The target is the winged helix DNA-binding domain-containing protein from Polynucleobacter meluiroseus.

Target: MEFINIMENTRFKKELPSYLRFIQLVESIGLMKLSPELDDLEAHLLDRIAINALSGTHVQIGEMLALSQLGSQATIHNRIKRLTANGYLSVRIDQADARRKYLIPTSLAKKRFDVLSKALNKAVLGA

Starting minibinder: MLTEYEDNIIDALKKLMVDGGYTFKEIRSVIRTFVEDDEEYNESYDIIFDAAFEVAEALLGSEEEPEDLDEEDFEAFKRELVRRIRRKRREAA

This is the structural model for those sequences.
């Protein structure tokens, strides 16, 4: 097991694993308050919704509420409402069936992913 | 006198530029991703980033984007940034 030896051989700030450098960069960007802040559950839900949208599949609200490993239905619903209110998601009602409501990532969500993707690249390449 | 918000932003810029290896063009790109396309922002937000753009052009106007900034380079950037923030506040008042 060489993980502990790797940590001992590196200068803590300059030679953190890339994932931890990424977390530090994301936190530093967050201090600039350029967009509404997300808690961990909001970020996770947004990520899952965006992955599906980019794969060509729009996510219904009910599908997200069924993810019981992430929290209660009330908690997840509350976070989806906050994501919508803060401008990261929009709700689109199905023209053929008004009971179907889809979650659509907005341009603000895309801006977030672009900025985080650049930070990930810096964390991996800029060591 | 800087607000706590402005101090936090300056600290974030230092971490990104000195520790994170962000060039000023990369910092500007991050900021412009949100600011120029977002009509909802506070006045302090505009002042500090507008000042940061001006300082970067004055100090980093070479055709080649440098070279990692060290702490001394950032302190020079910070001194000029603070001066411009104060000037812009007087003009906005």
């Amino acid at each position: 097991m060489e993980f502990i030896n790797i940590m001992e051989n590196t200068r803590f700030k300059k030679e953190l694993p890339s994932y931890l450098r990424f977390i530090q960069l994301v936190e530093s960007i967050g201090l600039m308050k350029l967009s509404p802040e997300l808690d961990d559950l909001e970020a996770h839900l947004l990520d899952r919704i965006a992955i599906n949208a980019l794969s060509g599949t729009h996510v219904q609200i009910g599908e997200m509420l069924a993810l019981s490993q992430l929290g209660s239905q009330a908690t997840i619903h509350n976070r989806i409402k906050r994501l919508t209110a803060n401008g990261y998601l929009s709700v689109r009602i199905d023209q053929a069936d008004a009971r179907r409501k889809y979650l659509i990532p907005t341009s603000l969500a895309k801006k977030r992913f672009d900025v985080l993707s650049k930070a990930l690249n810096k964390a991996v390449l800029g060591a | 006198m800087l607000t706590e918000y402005e101090d936090n932003i300056i600290d974030a810029l230092k971490k990104l530029m000195v520790d994170g290896g962000y060039t000023f063009k990369e910092i500007r790109s991050v900021i412009r991703t949100f600011v120029e396309d977002d009509e909802e922002y506070n006045e302090s937000y505009d002042i500090i980033f507008d000042a940061a753009f001006e300082v970067a052009e004055a100090l980093l106007g070479s055709e080649e984007e440098p070279e990692d900034l060290d702490e001394e380079d950032f302190e020079a950037f910070k001194r000029e940034l603070v001066r411009r923030i104060r000037r812009k506040r007087r003009e906005a008042a």

All structures and effects described here come from computation, not experiment.

The first variant carries the binder mutations A12G and T33S. In the starting design, our initial reference, Ala12 rests on target Leu31, and Thr33 on target Lys111 and Val115. The sequence containing both is predicted to bind much more loosely. It has no reliable placement on the target. Glycine removes a methyl group and tends to destabilize helices, which may contribute.

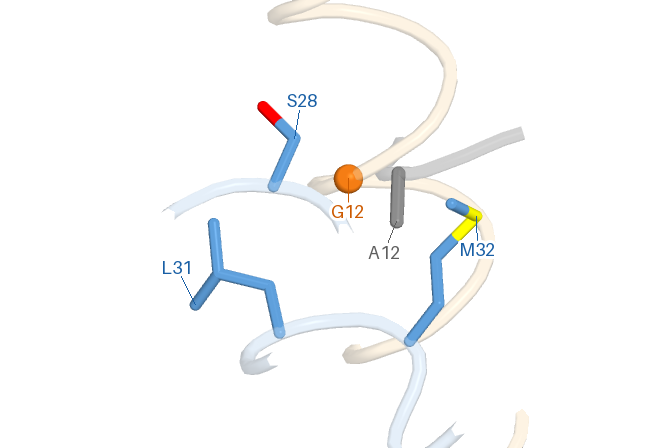
A12G near target Ser28, Leu31 and Met32, with old side chains gray, new ones orange and target residues blue. Dashes in these pictures mark polar contacts in a single prediction; the text follows the consensus of the predictions, so the two can differ.

Next come V30I, T33S and D70T. Val30 and Thr33, in helix 2, both meet target Val115, while loop residue Asp70 has no steady partner. As a result of these mutations, predicted affinity increases, and this variant becomes the reference. Ser33 makes a backbone hydrogen bond to target Lys111, Ile30 only grazes the target, and Thr70 stays clear. Binder Asn8 gains target Leu31, though helix 3 loses contacts. The hydrogen bond may help, but credit belongs to the set.

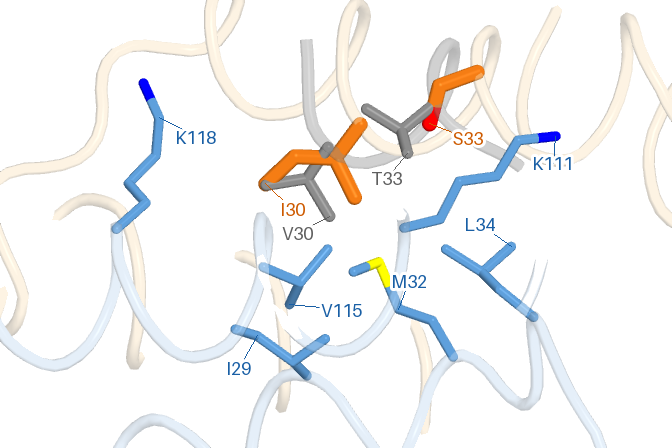
V30I and T33S near target Leu34, Lys111, Val115 and Lys118.

K15W and Y22D replace Lys15, which touches target Ser28, and loop residue Tyr22, which lies against target Leu25, Lys118 and Lys122. In the model, this variant seems to bind less strongly than the reference. The binder sits differently, with Trp15 along target Gln24, Glu27, Ser28 and Leu31, and Asp22 salt-bridged to target Lys13 and Arg21. These contacts perhaps cannot compensate for the missing tyrosine ring.

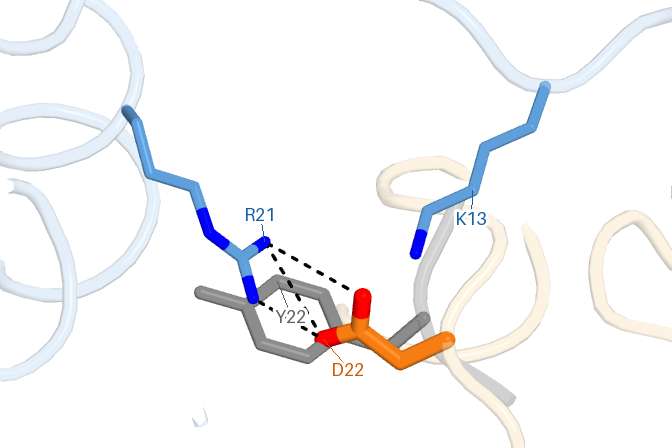
Y22D with target Lys13 and Arg21, the old binder laid onto the new pose.

A12L enlarges the alanine facing target Leu31, and D37N neutralizes an aspartate salt-bridged to target Lys111. Introducing them is expected to lower binding sharply. No dependable complex emerges. Leucine may crowd a tight spot, and asparagine cannot form the ion pair.

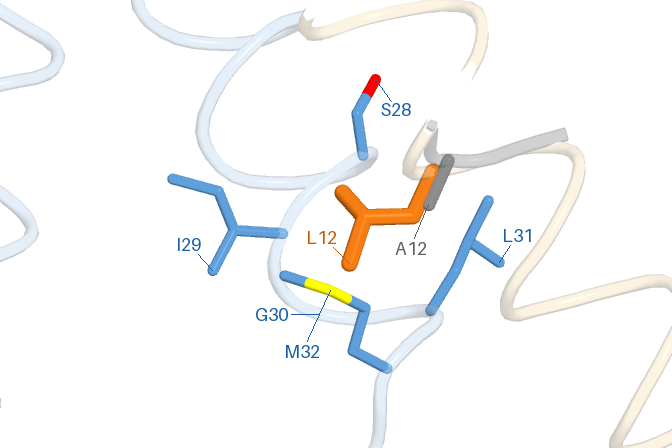
A12L near target Ser28, Leu31 and Met32, the variant laid onto the earlier pose.

Y22F takes the hydroxyl off Tyr22, and I30K charges a position that brushes target Leu34, Val115 and Lys118. When they enter the reference, predicted binding declines steeply. The binder's placement is uncertain, but repulsion between Lys30 and the target's lysines is plausible.

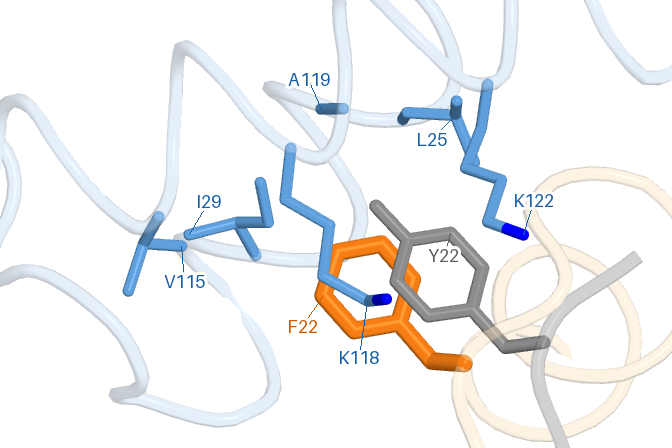
Y22F near target Leu25, Lys118, Ala119 and Lys122.

D11K and K15I alter helix 1, where Asp11 touches target Leu31 and Lys15 touches target Ser28. The sequence containing them is predicted to bind more tightly and becomes the reference, so later variants inherit both. Lys11 keeps the leucine contact, Ile15 reaches target Gln24 as well as Ser28, and binder Ala12 now meets that serine too. Lysine's long hydrocarbon stem may suit leucine better than aspartate does, and isoleucine may fit more snugly.

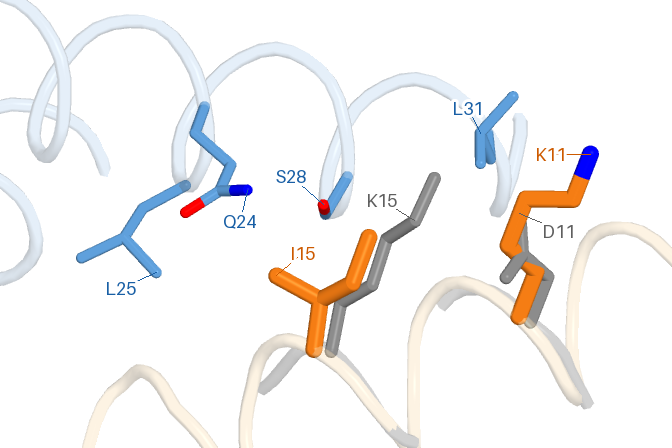
K15I and D11K near target Gln24, Leu25, Ser28 and Leu31.

Y22F is now paired with K78E. In this reference Tyr22 also hydrogen-bonds to the backbone of target Ala119, while Lys78, in helix 4, has no lasting target contact. With these mutations, computed affinity decreases. Phe22 keeps the ring contacts but cannot make the hydrogen bond, and binder Glu26 loses its salt bridge to target Lys118. Since Glu78 also stays off the target, the missing hydroxyl is the likelier cause.

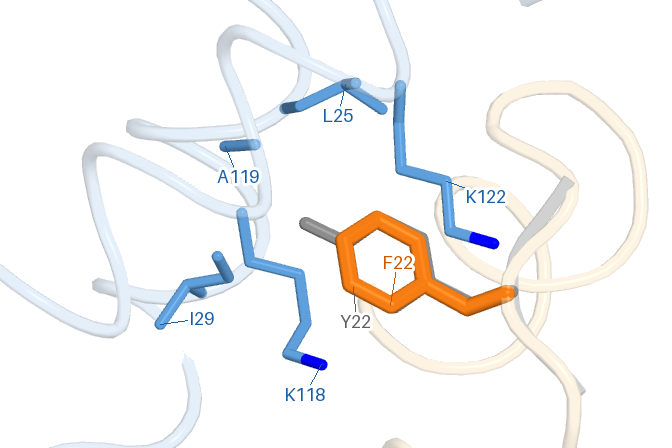
Y22F beside target Leu25, Lys118, Ala119 and Lys122.

A12G, Y22F and I31V trim Ala12, which faces target Ser28 and Leu31, Tyr22, and Ile31, which spans target Met32 and Leu34. This variant appears in the model to bind less strongly than the reference. Gly12 hardly reaches its partners, Phe22 loses target Leu25 and Ala119, and Val31 keeps only target Leu34. Binder Tyr5 also loses its hydrogen bond to the backbone of target Met32. Together these suggest a looser fit.

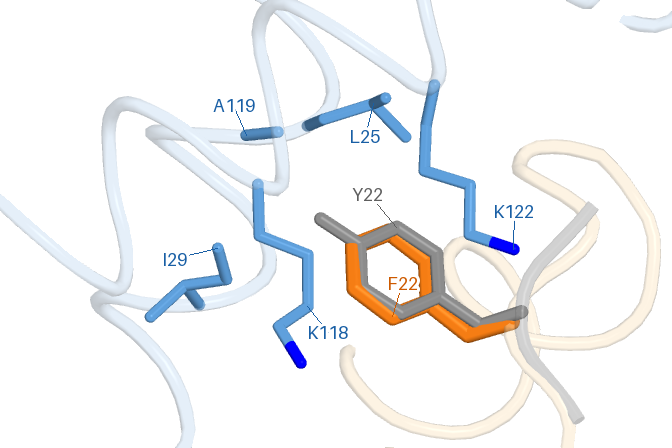
Y22F among target Leu25, Ile29, Lys118, Ala119 and Lys122.

E4K, I9A and I31V change Glu4, which has no steady partner, and two isoleucines that meet target Met32. Introducing them is expected to lower binding greatly. The binder adopts another orientation, with Lys4 on target Leu34, Ala9 out of contact and Val31 just skimming the methionine. Shortening two of that methionine's partners may remove a hydrophobic anchor.

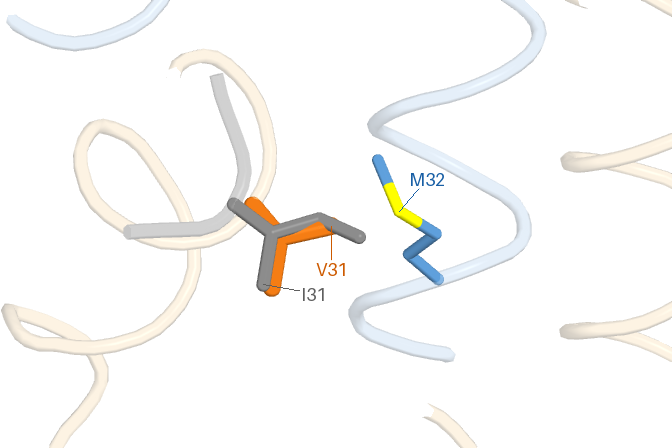
I31V with target Met32, the old binder laid onto the new pose.

L13I accompanies I31V in the next variant. Leu13, unlike Ile31, makes no consistent target contact. When both are introduced, modelled binding declines sharply. The binder again docks differently, Ile13 remains off the target, and Val31 scarcely reaches target Met32. The contacts explain little, though a beta-branched residue at 13 could disturb the binder's own packing.

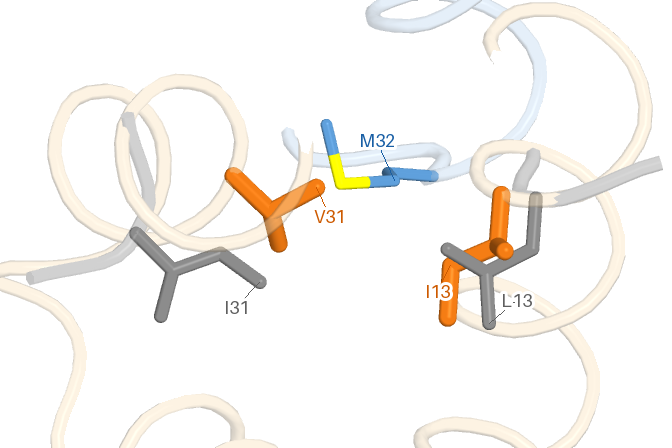
I31V and L13I with target Met32, the old binder laid onto the new pose.

I9R, Y22F and F34V alter the isoleucine on target Met32, the loop tyrosine, and Phe34, whose ring lies among target Leu34, Ser35, Leu108, Lys111 and Val115. The sequence containing them is predicted to bind far more loosely. Arg9 still touches the methionine and Phe22 lacks the hydrogen bond, while Val34 retains only target Leu34. Valine is probably too small for the ring's site.

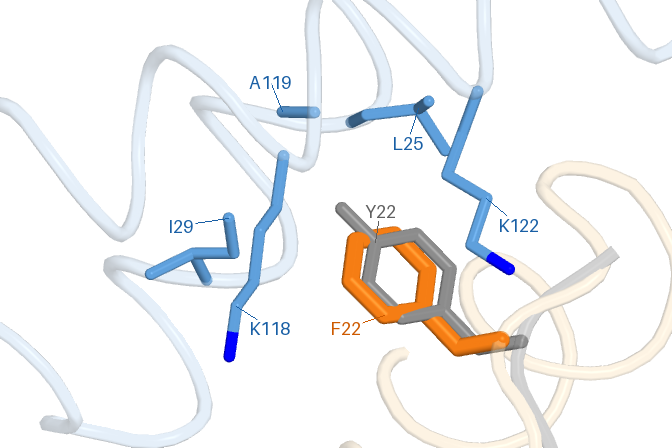
Y22F near target Leu25, Lys118, Ala119 and Lys122.

Y22F next appears with R28F and S29E, at two helix 2 positions lacking stable target contacts. As a result, predicted affinity decreases. Neither helix residue gains a partner, Phe22 holds only target Lys122, and the bridge from binder Glu26 to target Lys118 disappears again. The tyrosine hydroxyl may help position this whole corner.

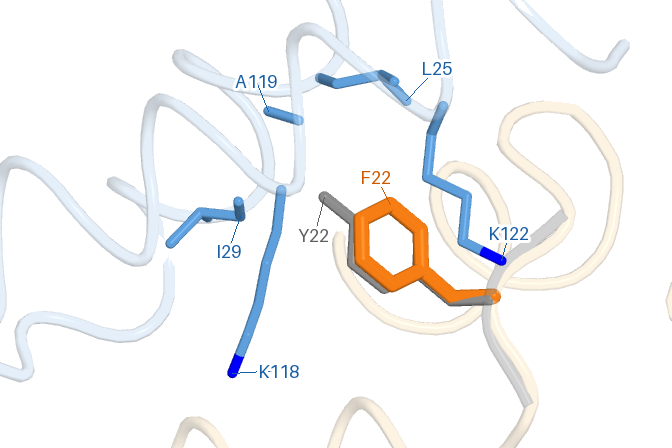
Y22F beside target Leu25, Lys118, Ala119 and Lys122.

G20D changes a glycine at the end of helix 1 that brushes target Leu25 and Lys122, and F49L changes a helix 3 ring resting on target Leu34. Computationally, this variant seems to bind much less strongly than the reference. The model cannot place it with confidence. The turn may need glycine's backbone freedom, or the ring may support the binder's core.

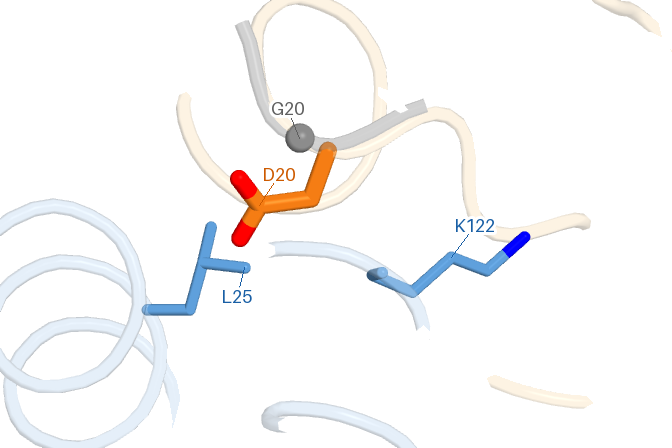
G20D near target Leu25 and Lys122, the variant laid onto the earlier pose.

I9T, A12H and F34V affect the helix 1 contacts with target Ser28, Leu31 and Met32, along with the Phe34 site. Introducing them is expected to lower binding substantially. His12 hydrogen-bonds to the serine, but Thr9 only grazes the methionine, Val34 keeps just target Leu34, and binder Tyr5 and Asn8 lose their contacts. The new bond probably cannot offset so much lost packing.

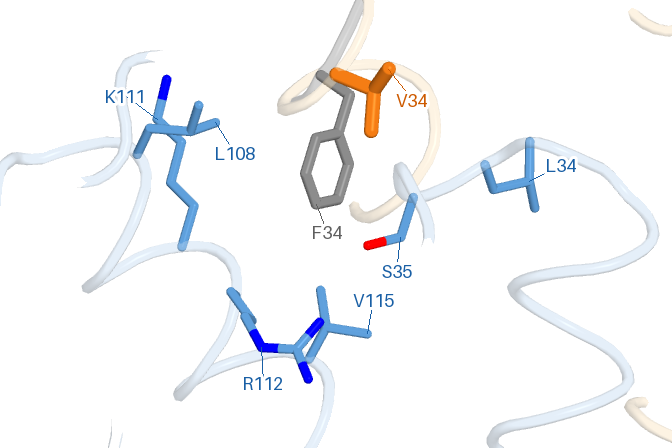
F34V near target Leu34, Ser35, Leu108, Lys111 and Val115.

I9A and Y22F shorten the isoleucine on target Met32 and remove the hydroxyl bonded to target Ala119. When they enter the reference, predicted binding declines steeply. Ala9 loses contact, Phe22 keeps its ring contacts, and the salt bridge to target Lys118 goes. Some other Y22F variants suffer less, which suggests that Ile9 matters in its own right.

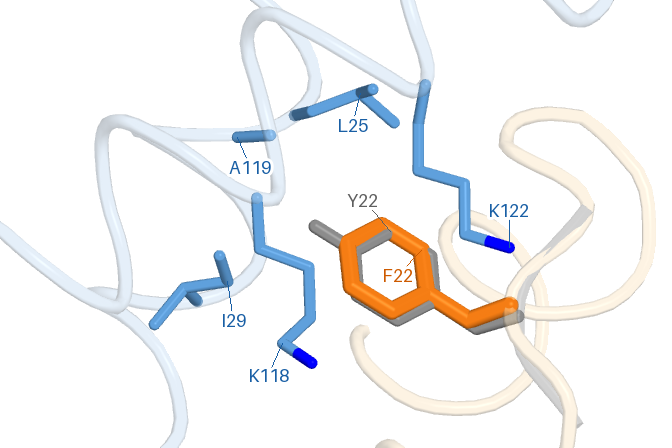
Y22F among target Leu25, Ile29, Lys118, Ala119 and Lys122.

Y5G, I15L and F34V replace Tyr5, which lies on target Met32 and Lys33, Ile15, on target Gln24 and Ser28, and the Phe34 ring. The sequence containing them is predicted to bind much more loosely. The binder shifts, and although Leu15 adds target Leu25, Gly5 has no steady partner and Val34 meets only target Lys33. Losing two aromatic anchors is the likely reason.

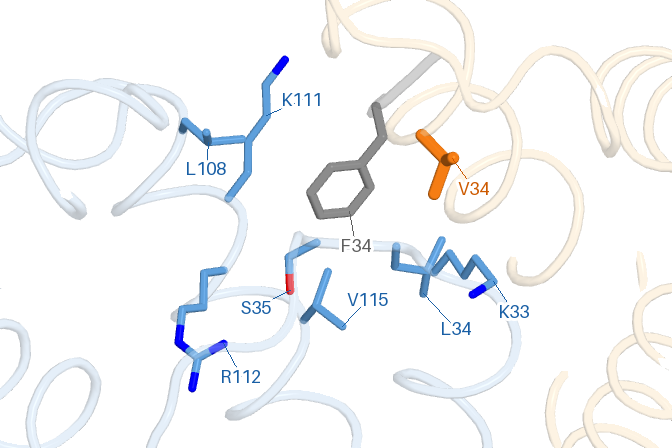
F34V near target Lys33, Leu34, Leu108, Lys111 and Val115.

A12T, I31F and F34Y enlarge the alanine facing target Ser28 and Leu31, and two helix 2 residues that share target Leu34. As a result, computed affinity decreases greatly. Thr12 hydrogen-bonds to the backbone of target Ser28 but leaves target Leu31, Phe31 loses target Met32, and Tyr34 loses target Val115. The added bulk may keep the helices from seating closely.

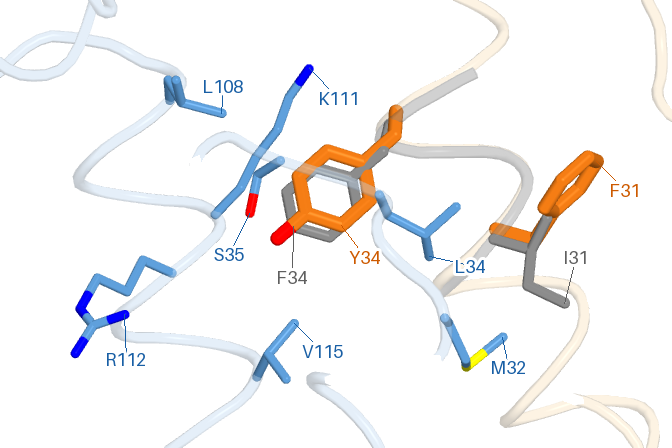
F34Y and I31F near target Met32, Leu34, Leu108, Lys111 and Val115.

A12G and Y22F remove the methyl facing target Ser28 and Leu31 and the hydroxyl bonded to target Ala119. This variant seems, by prediction, to bind far less strongly than the reference. Gly12 hardly touches its partners, and the hydrogen bonds from binder positions 5 and 22 vanish, as does the bridge to target Lys118. The same pair fares less badly with I31V added, which the contacts do not explain, so that valine is not necessarily harmful.

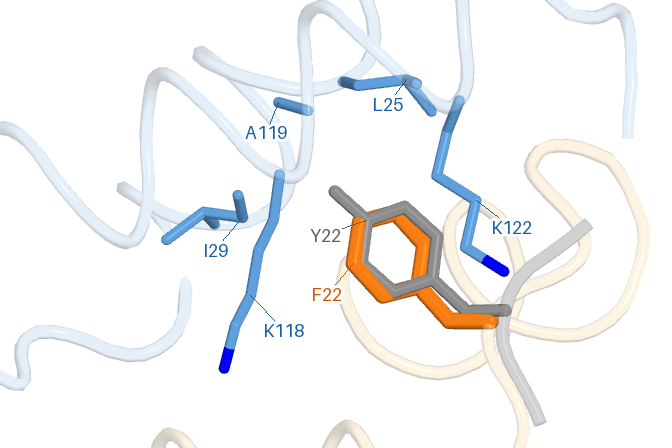
Y22F beside target Leu25, Lys118, Ala119 and Lys122.

The best design carries D11K, K15I, V30I, T33S and D70T. It is predicted to bind far better than the start, through a confidently modelled interface.

Final minibinder: MLTEYEDNIIKALKILMVDGGYTFKEIRSIIRSFVEDDEEYNESYDIIFDAAFEVAEALLGSEEEPEDLTEEDFEAFKRELVRRIRRKRREAA

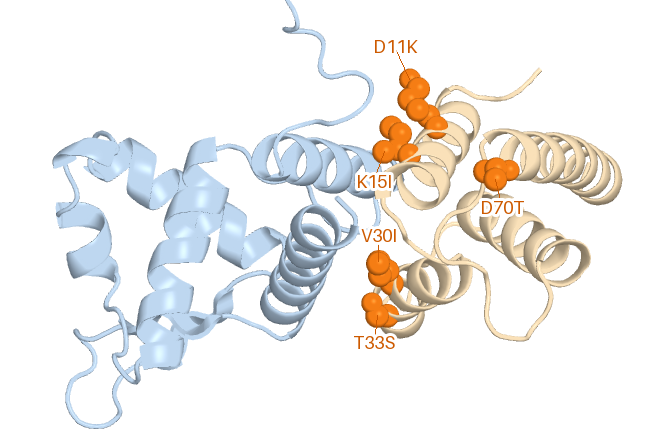
The final complex, with the target pale blue, the binder pale orange and side chains that differ from the start as orange spheres.

The predictions favor close, largely nonpolar contact between helix 1 and the target stretch from Gln24 to Lys33. That means tyrosine at binder position 5, isoleucine at 9 against target Met32, a small alanine at 12, and Lys11 and Ile15 alongside. They favor tyrosine at 22, with its ring against target Leu25, Lys118 and Lys122 and its hydroxyl available to the backbone of target Ala119. Helix 2 does best with an aliphatic residue at 31, serine at 33 in the company of Ile30, and phenylalanine at 34 among target Leu34, Leu108 and Val115. Binder Glu26 supplies negative charge for target Lys118 and Lys122, and binder Asp37 does so for target Lys111.

The predictions argue against shrinking the anchors at 5, 9 and 34, putting glycine or larger residues at 12, dropping the hydroxyl at 22, and placing positive charge at 30. Because the mutations come in groups, each single-position preference remains an inference.